Target, a MarR family regulator from Chromatiaceae (possibly a single domain): MKAIIEIAHAGRVFDAALADLAAGGNADYVLSFESAHTLFSDITPVRLDLLNALARLGPCRVEALAQAIRRSESSVQSDSRRLVELGLIERGDDGRLQVPFETLEIHMTLASAA

Starting binder, a nanobody numbered sequentially along its chain: QVQLQESGGGLVQAGGSLRLSCAASGHTSDIAIMGWFRQAPGKEREFVGAIIWSDGSTSYADSVKDRFTISRDNAKNTVYLEMNNLKPEDTAVYYCAARLARTVGGPVIFGKIYWGQGTQVTVSS

Predicted starting complex, target first:
Amino acid sequence: MKAIIEIAHAGRVFDAALADLAAGGNADYVLSFESAHTLFSDITPVRLDLLNALARLGPCRVEALAQAIRRSESSVQSDSRRLVELGLIERGDDGRLQVPFETLEIHMTLASAA
Amino acid sequence: QVQLQESGGGLVQAGGSLRLSCAASGHTSDIAIMGWFRQAPGKEREFVGAIIWSDGSTSYADSVKDRFTISRDNAKNTVYLEMNNLKPEDTAVYYCAARLARTVGGPVIFGKIYWGQGTQVTVSS
Repeated sequence: MKAIIEIAHAGRVFDAALADLAAGGNADYVLSFESAHTLFSDITPVRLDLLNALARLGPCRVEALAQAIRRSESSVQSDSRRLVELGLIERGDDGRLQVPFETLEIHMTLASAA
Repeated sequence: QVQLQESGGGLVQAGGSLRLSCAASGHTSDIAIMGWFRQAPGKEREFVGAIIWSDGSTSYADSVKDRFTISRDNAKNTVYLEMNNLKPEDTAVYYCAARLARTVGGPVIFGKIYWGQGTQVTVSS
């Protein structure tokens, strides 16, 4: 199971998802940002570290996650809430968070030599 | 959360034409892309073509370009594949595919691909 985060140039968001479909639809999930600025403003290093820590720990509640990574519960709750909204973390009915992907790829197509 | 129902497959002579339909039901308001794939016996599933739901722009595999046309009926949440000048190598099970999208305060999420059950197209020589 794989998630792709990509940068789609302004006005081209559906073109990137069409290209994934044309290549066989190998991604279970595609999250498209309009720019590198918006991507890394939202997908911060701290949030990526949290994501990887949760993947390593397996399903757990925010309190246990915060304890394991030595961060305040409020900051972990804030980051995990946004990651849930983005679909990068799932929250179960029992309140446990989990990572539904085995692989996360960040793709950026550089401007082509036109 | 969407179900896809293909129809229109069958047996046709080489050089003939056939039109496939795929109707989407369920949570269809988020459909962003619909398209067609095919799988011939002993081969991997391959892309045929797709349409962006919002603006109707299309993309096709080179092998079917100029012979196949994809269109949509937004009111019926239905995509069509019109196949012309059919060849025996077009024989395959044809699958409808759909991809949904939603926004989350800026970025756009494209979820998993939903697949139909497939419809057999057989082109006799």

The site combined a largely hydrophobic helical face (target Val13, Phe14, Ala17, Leu18 and Leu21), a strand running from Tyr29 to Phe33, and a helical patch around Arg82, Glu85 and Leu86. The binder's CDR3 paired with the strand and reached both helices, while CDR1, CDR2 and framework residues lay against the hydrophobic face. All structures and outcomes here were computed by a structure prediction model, not measured.

## Trial 1

V104I+F110H lowered predicted affinity relative to the starting design, the first parent. In that design's CDR3, Val104 touched target Leu86, and Phe110 sat among target Val13, Phe14, Ala17 and Val30. The variant had no reliable pose. A polar histidine may have suited those greasy surroundings poorly, but neither mutation was isolated.

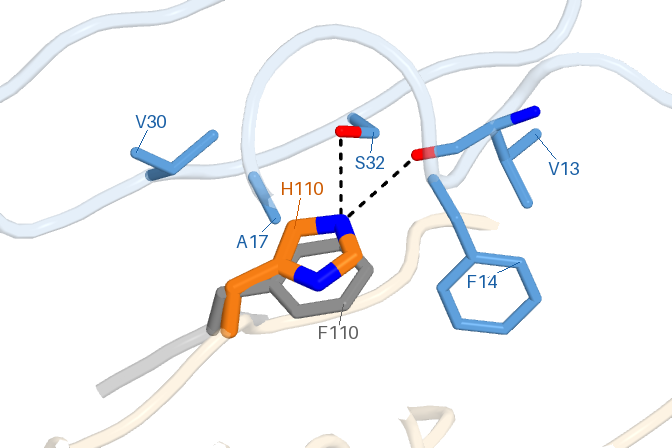
F110H near target Val13, Phe14, Ala17 and Val30, with the old side chain gray, the new one orange and target residues blue. Each close-up shows one of several predicted models, with close polar atoms joined by dashes; some don't hold up in repeat predictions, and the text doesn't count them.

## Trial 2

R99Q+R102L+V108I+F110D was predicted to bind far worse, and the model could not place it confidently. Among these CDR3 changes, glutamine removed the charge behind Arg99's salt bridge to target Asp20, and aspartate put a charge where Phe110 had made hydrophobic contacts. Either could have been costly, as could the other mutations.

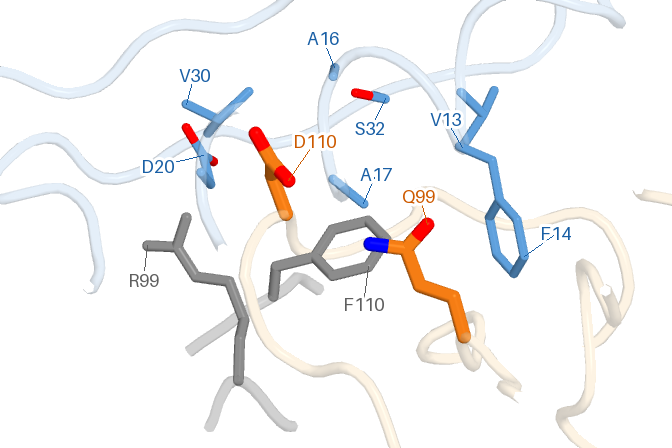
F110D and R99Q beside target Phe14, Ala17, Asp20 and Val30.

## Trial 3

I109R left predicted affinity about level, so the parent stayed. Ile109 in CDR3 had rested on target Tyr29 and Leu86. Arginine met target Gly87 instead, while the backbone of binder Gly105 gained a hydrogen bond to target Arg82, perhaps offsetting the lost packing.

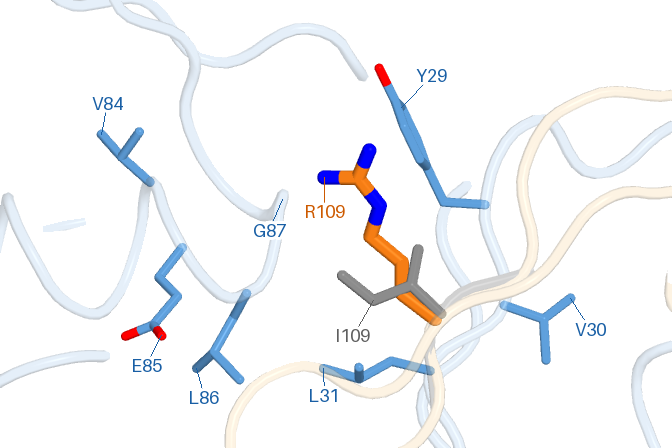
I109R with target Tyr29, Leu86 and Gly87.

## Trial 4

F110Y+G111R underperformed in silico and gave no dependable pose. Tyrosine added a hydroxyl to the ring facing the target's hydrophobic helix, and arginine added bulk where binder Gly111 had grazed target Asp28 and Tyr29. Their effects could not be separated.

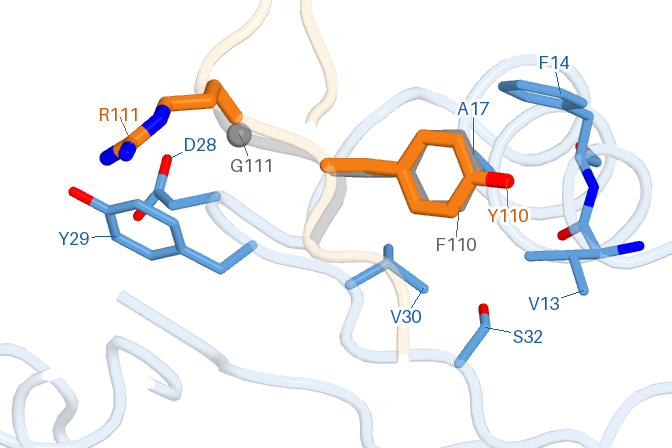
F110Y and G111R near target Phe14, Ala17, Asp28 and Tyr29.

## Trial 5

G111S was predicted to bind about as well as the parent and was not kept. Like glycine, serine only brushed target Asp28, although neighboring binder Phe110 gained contact with target Ser32. There appeared to be room for a small side chain here.

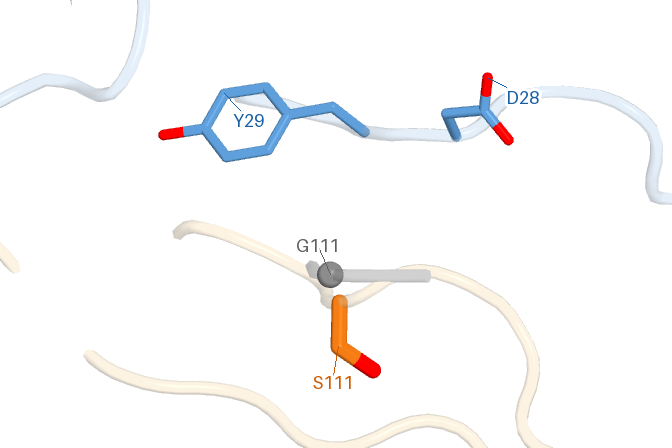
G111S beside target Asp28 and Tyr29.

## Trial 6

A50P+G105E performed on a par with the parent in silico, and the parent remained. Pro50 in CDR2 settled against target Leu18, which alanine had hardly reached, and the Glu105 backbone hydrogen-bonded to target Arg82. Against those gains, binder Arg99 and Lys112 lost hydrogen bonds to the backbone of target Ala27 and Asp28, respectively.

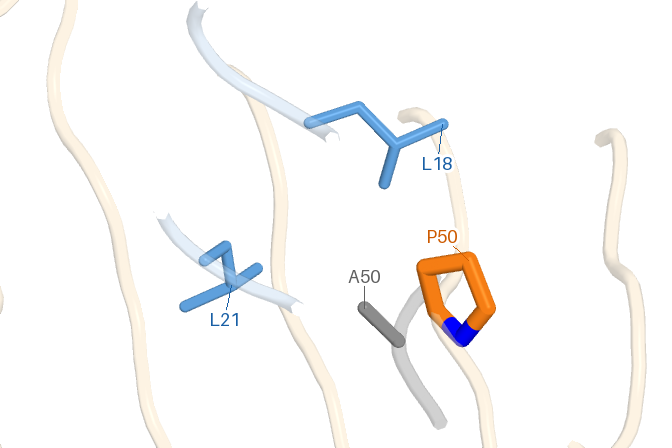
A50P with target Leu18 and Leu21.

## Trial 7

With F110S, predicted affinity was far lower, and no confident pose emerged. This mutation isolated binder position 110. Serine could in principle keep the backbone bond to target Val30, so the likely cost was replacing a hydrophobic ring with a small polar group beside target Val13, Phe14 and Ala17.

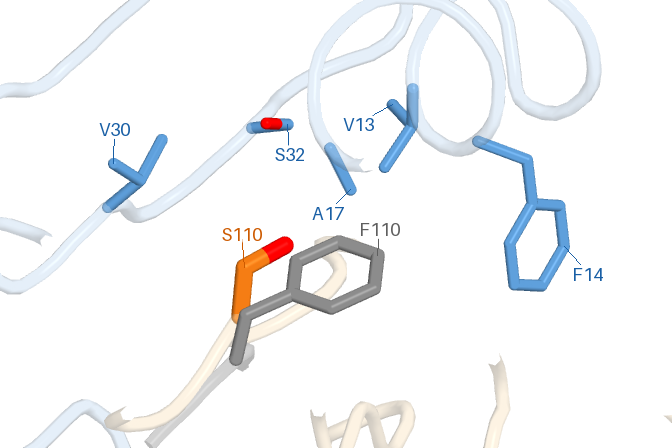
F110S among target Val13, Phe14, Ala17 and Val30.

## Trial 8

R102F was expected neither to help nor to hurt, and was set aside. Arg102 in CDR3 had only skimmed target Glu85, and phenylalanine found no lasting partner, so little was exchanged.

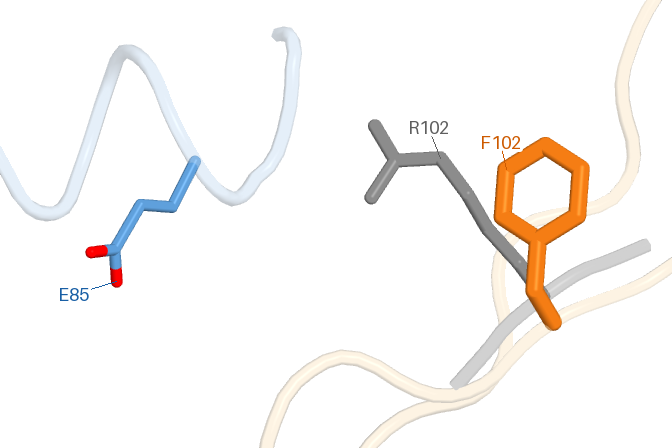
R102F near target Glu85.

## Trial 9

V104Q raised predicted affinity and became the parent. Glutamine kept valine's backbone hydrogen bond to target Arg82 but lay against Glu85 instead of Leu86. Binder Pro107 shifted from target Leu31 to Leu86, and framework Phe47 gained target Leu21. A longer polar side chain may have suited this charged edge, though the gain could also have come from the repacking.

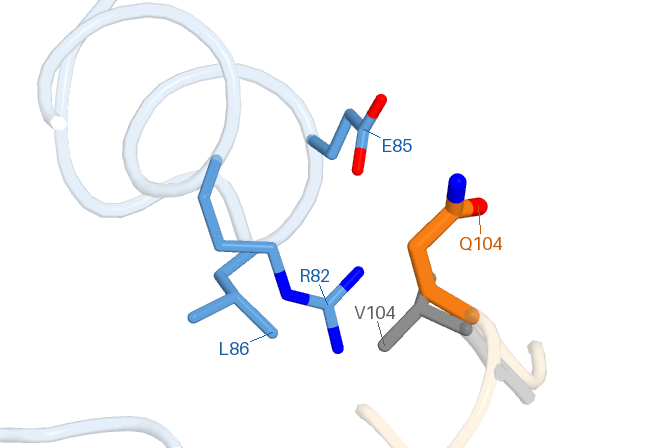
V104Q with target Arg82, Glu85 and Leu86.

## Trial 10

K112T made no real difference to predicted affinity and was not adopted. Both residues hydrogen-bonded to target Asp28 backbone to backbone, which suggested that lysine's charge contributed little at this CDR3 position.

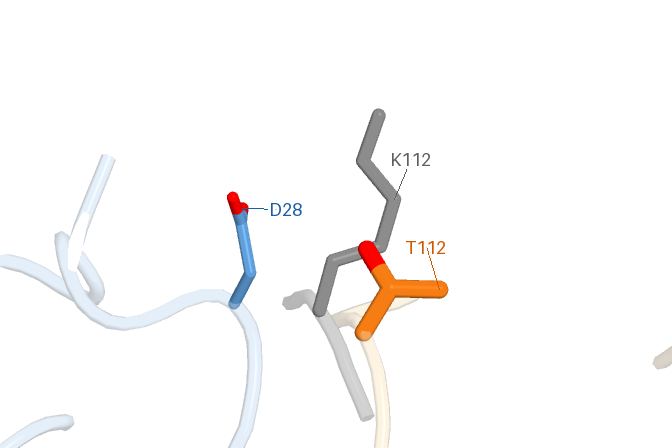
K112T beside target Asp28.

## Trial 11

A32Y was expected to hurt greatly. Binder Ala32 in CDR1 had just reached target Phe14, and the tyrosine variant could not be placed reliably. A large ring may have crowded the helix or the binder's own loops.

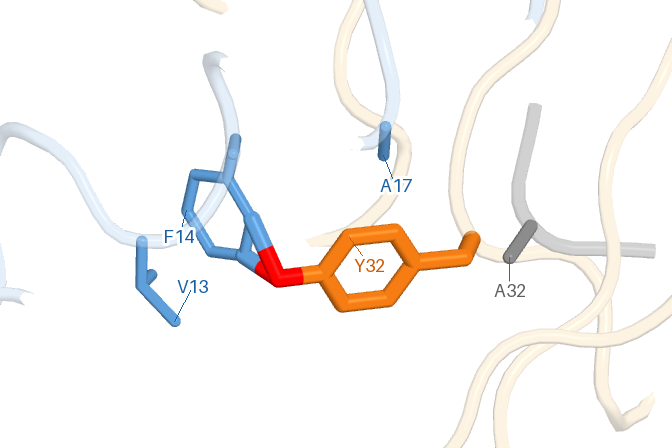
A32Y near target Val13, Phe14 and Ala17.

## Trial 12

V108Q underperformed by a wide margin in silico, leaving the pose uncertain. Val108 in CDR3 had leaned on target Val13 while its backbone paired with target Ser32. A polar amide was probably a poor partner for that hydrophobic surface.

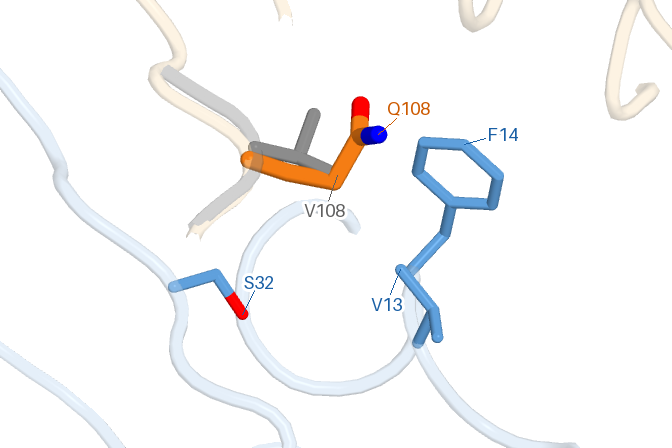
V108Q with target Val13, Phe14 and Ser32.

## Trial 13

P107Y was predicted to bind much like the parent, which was retained. Tyrosine kept proline's contacts with target Phe33 and Leu86 and added Leu31, and binder Gly106 paired with the backbone of target Glu34. However, binder Gln104 lost its bond to target Arg82. The larger ring apparently fitted, but brought no net benefit.

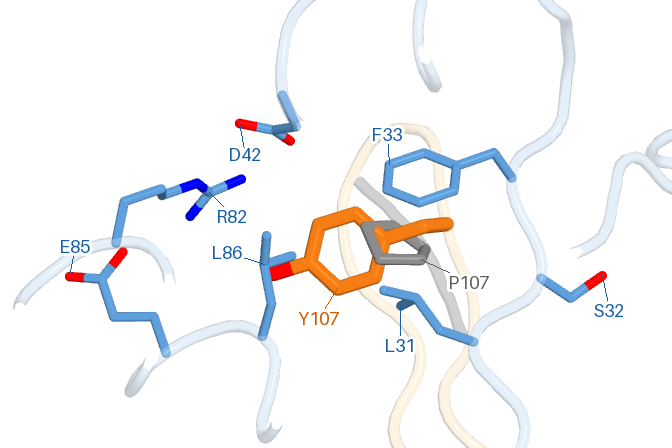
P107Y among target Leu31, Phe33, Arg82 and Leu86.

## Trial 14

D30R+Q104V+P107V+V108W outperformed the parent in silico and replaced it. Trp108 preserved the backbone bond to target Ser32 and extended the packing from Val13 to Phe14. Val107 held proline's contacts with target Phe33 and Leu86. Position 104 returned to valine, touching target Glu85 without the Arg82 bond, and binder residue 30 in CDR1 had no stable contact before or after. Tryptophan's broader hydrophobic surface was a plausible contributor, but it was not tested alone.

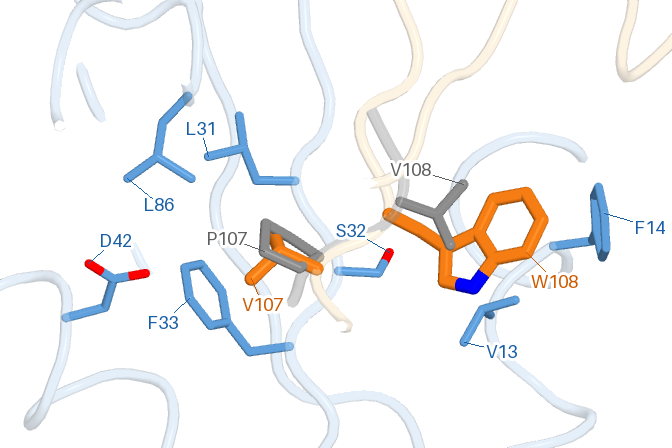
P107V and V108W with target Val13, Phe14, Phe33 and Leu86.

## Trial 15

For S54T+F110D, predicted affinity was much lower, with no trustworthy pose. Ser54 in CDR2 had made only glancing contact with target Phe14, and threonine was a modest change. Aspartate in place of the hydrophobic Phe110 was the likelier cause, consistent with F110S.

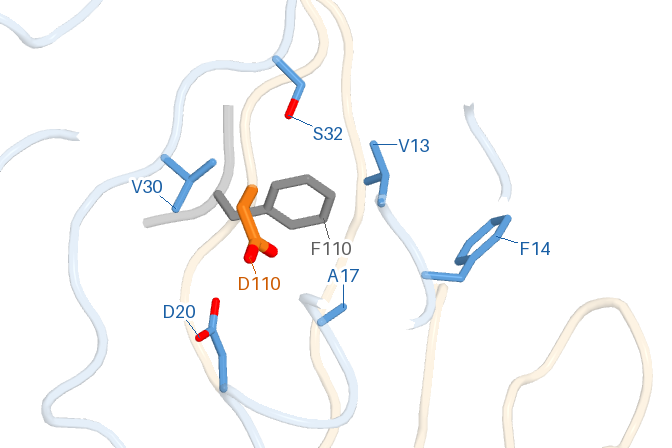
F110D near target Val13, Phe14, Ala17 and Asp20.

## Trial 16

F110Y+G111S was predicted to bind much worse. Tyr110 kept its contacts with target Phe14, Ala17 and Val30, and hydrogen-bonded to the backbone of Val13 instead of packing against it. Ser111 remained marginal beside target Asp28. Because G111S had been neutral on an earlier parent, suspicion fell on the tyrosine. Burying its hydroxyl may have been costly, though the contacts alone did not explain so large a drop.

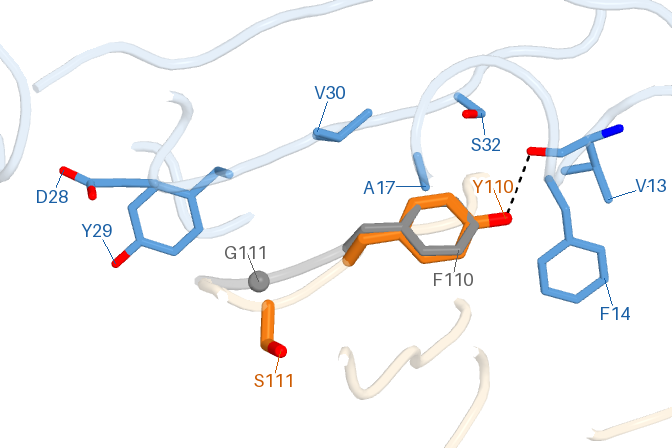
F110Y and G111S with target Val13, Phe14, Asp28 and Val30.

## Trial 17

I33V+R102G+V107D+I113V underperformed heavily in silico and yielded no settled pose. The valines shortened binder side chains that had touched target Ala17 and Leu18 (Ile33, CDR1) and Leu21 and Gly25 (Ile113, CDR3). Glycine removed the Arg102 side chain, which in this parent hydrogen-bonded to target Tyr29 and the Glu85 backbone. Aspartate introduced a charge beside target Phe33 and Leu86. No single cause could be assigned.

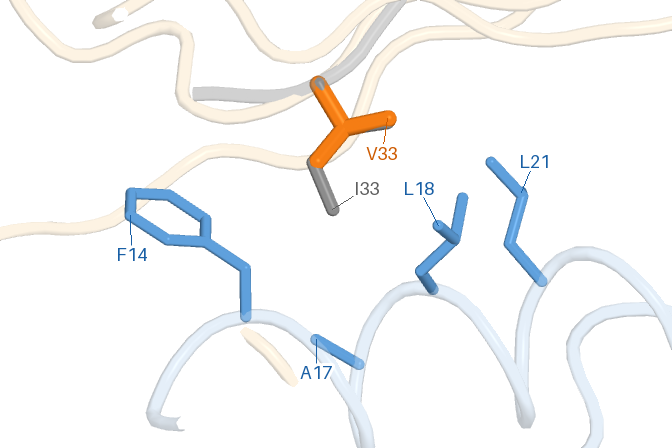
I33V, laid onto the parent's pose, near target Ala17, Leu18 and Leu21.

## Trial 18

I113T was predicted to bind better and became the parent. Threonine still touched target Leu21 and added a hydrogen bond to the backbone of Gly25. Its methyl and hydroxyl groups plausibly matched this boundary between hydrophobic helix and exposed loop. Binder Ala50 and Ile52 also gained packing on target Leu18, while Arg99 lost its bond to target Ala27 and Phe110 its packing on target Val30.

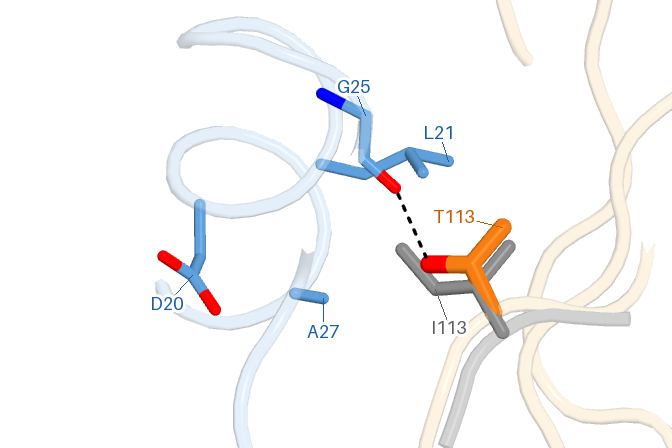
I113T with target Leu21, Gly25 and Ala27.

## Trial 19

F110V+K112H gave higher predicted affinity and was carried forward. Val110 kept target Ala17 and the backbone bond to Val30 but gave up Val13 and Phe14, both also covered by binder Trp108, which now reached target Ala10. His112, like the lysine before it, made only faint contacts around target Ala27. A compact, strand-favoring valine may have fitted well beside the bulky tryptophan, but neither mutation was isolated.

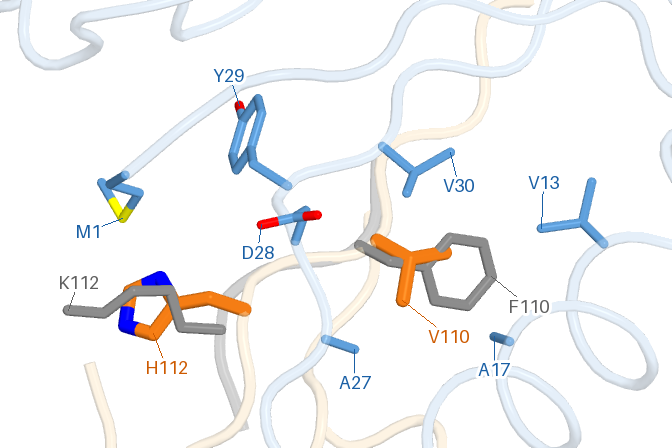
F110V and K112H near target Ala17, Ala27, Asp28 and Val30.

## The final design

The best design came from trial 19 and differed from the start by D30R+P107V+V108W+F110V+K112H+I113T. It was predicted to bind far better than the starting nanobody, with a confidently modelled interface.

Final sequence: QVQLQESGGGLVQAGGSLRLSCAASGHTSRIAIMGWFRQAPGKEREFVGAIIWSDGSTSYADSVKDRFTISRDNAKNTVYLEMNNLKPEDTAVYYCAARLARTVGGVWIVGHTYWGQGTQVTVSS

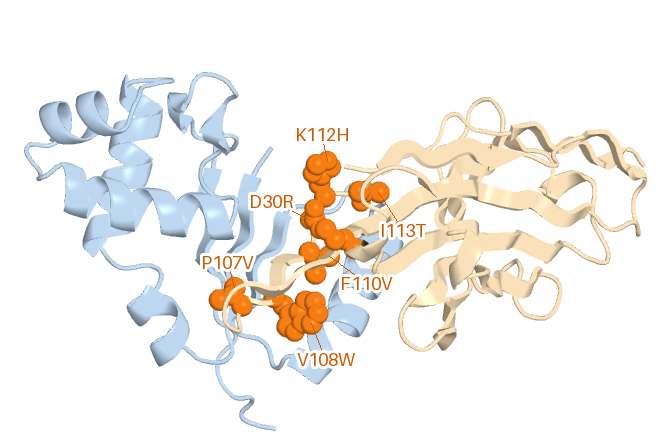
The final complex, with the target pale blue, the binder pale orange and side chains that differ from the start as orange spheres.

## What the predictions favored

The predictions favored a CDR3 that paired with the target strand, through the backbones of binder 108 and 110 to target Ser32 and Val30, and turned hydrophobic side chains toward Ala10, Val13, Phe14 and Ala17. Tryptophan at 108 with valine at 110 was the best combination seen, although valine was never tried without the tryptophan. Glutamine at 108 was predicted to hurt, as was every variant carrying serine, aspartate, histidine or tyrosine at 110.

Around this core, the favored design covered target Leu18, Leu21 and Ala22 with hydrophobic residues such as binder Ile33, Phe37, Phe47 and Ile52, and placed Val107 and Ile109 against target Leu86. Binder position 32 was better left as alanine than enlarged to tyrosine. Polar side chains were favored at the edges: threonine at 113 beside the target's Gly25 loop and, on the starting design, glutamine at 104 beside target Glu85. Binder positions 102, 107, 109, 111 and 112 each tolerated a single substitution without predicted gain, and added contacts alone did not guarantee higher predicted affinity.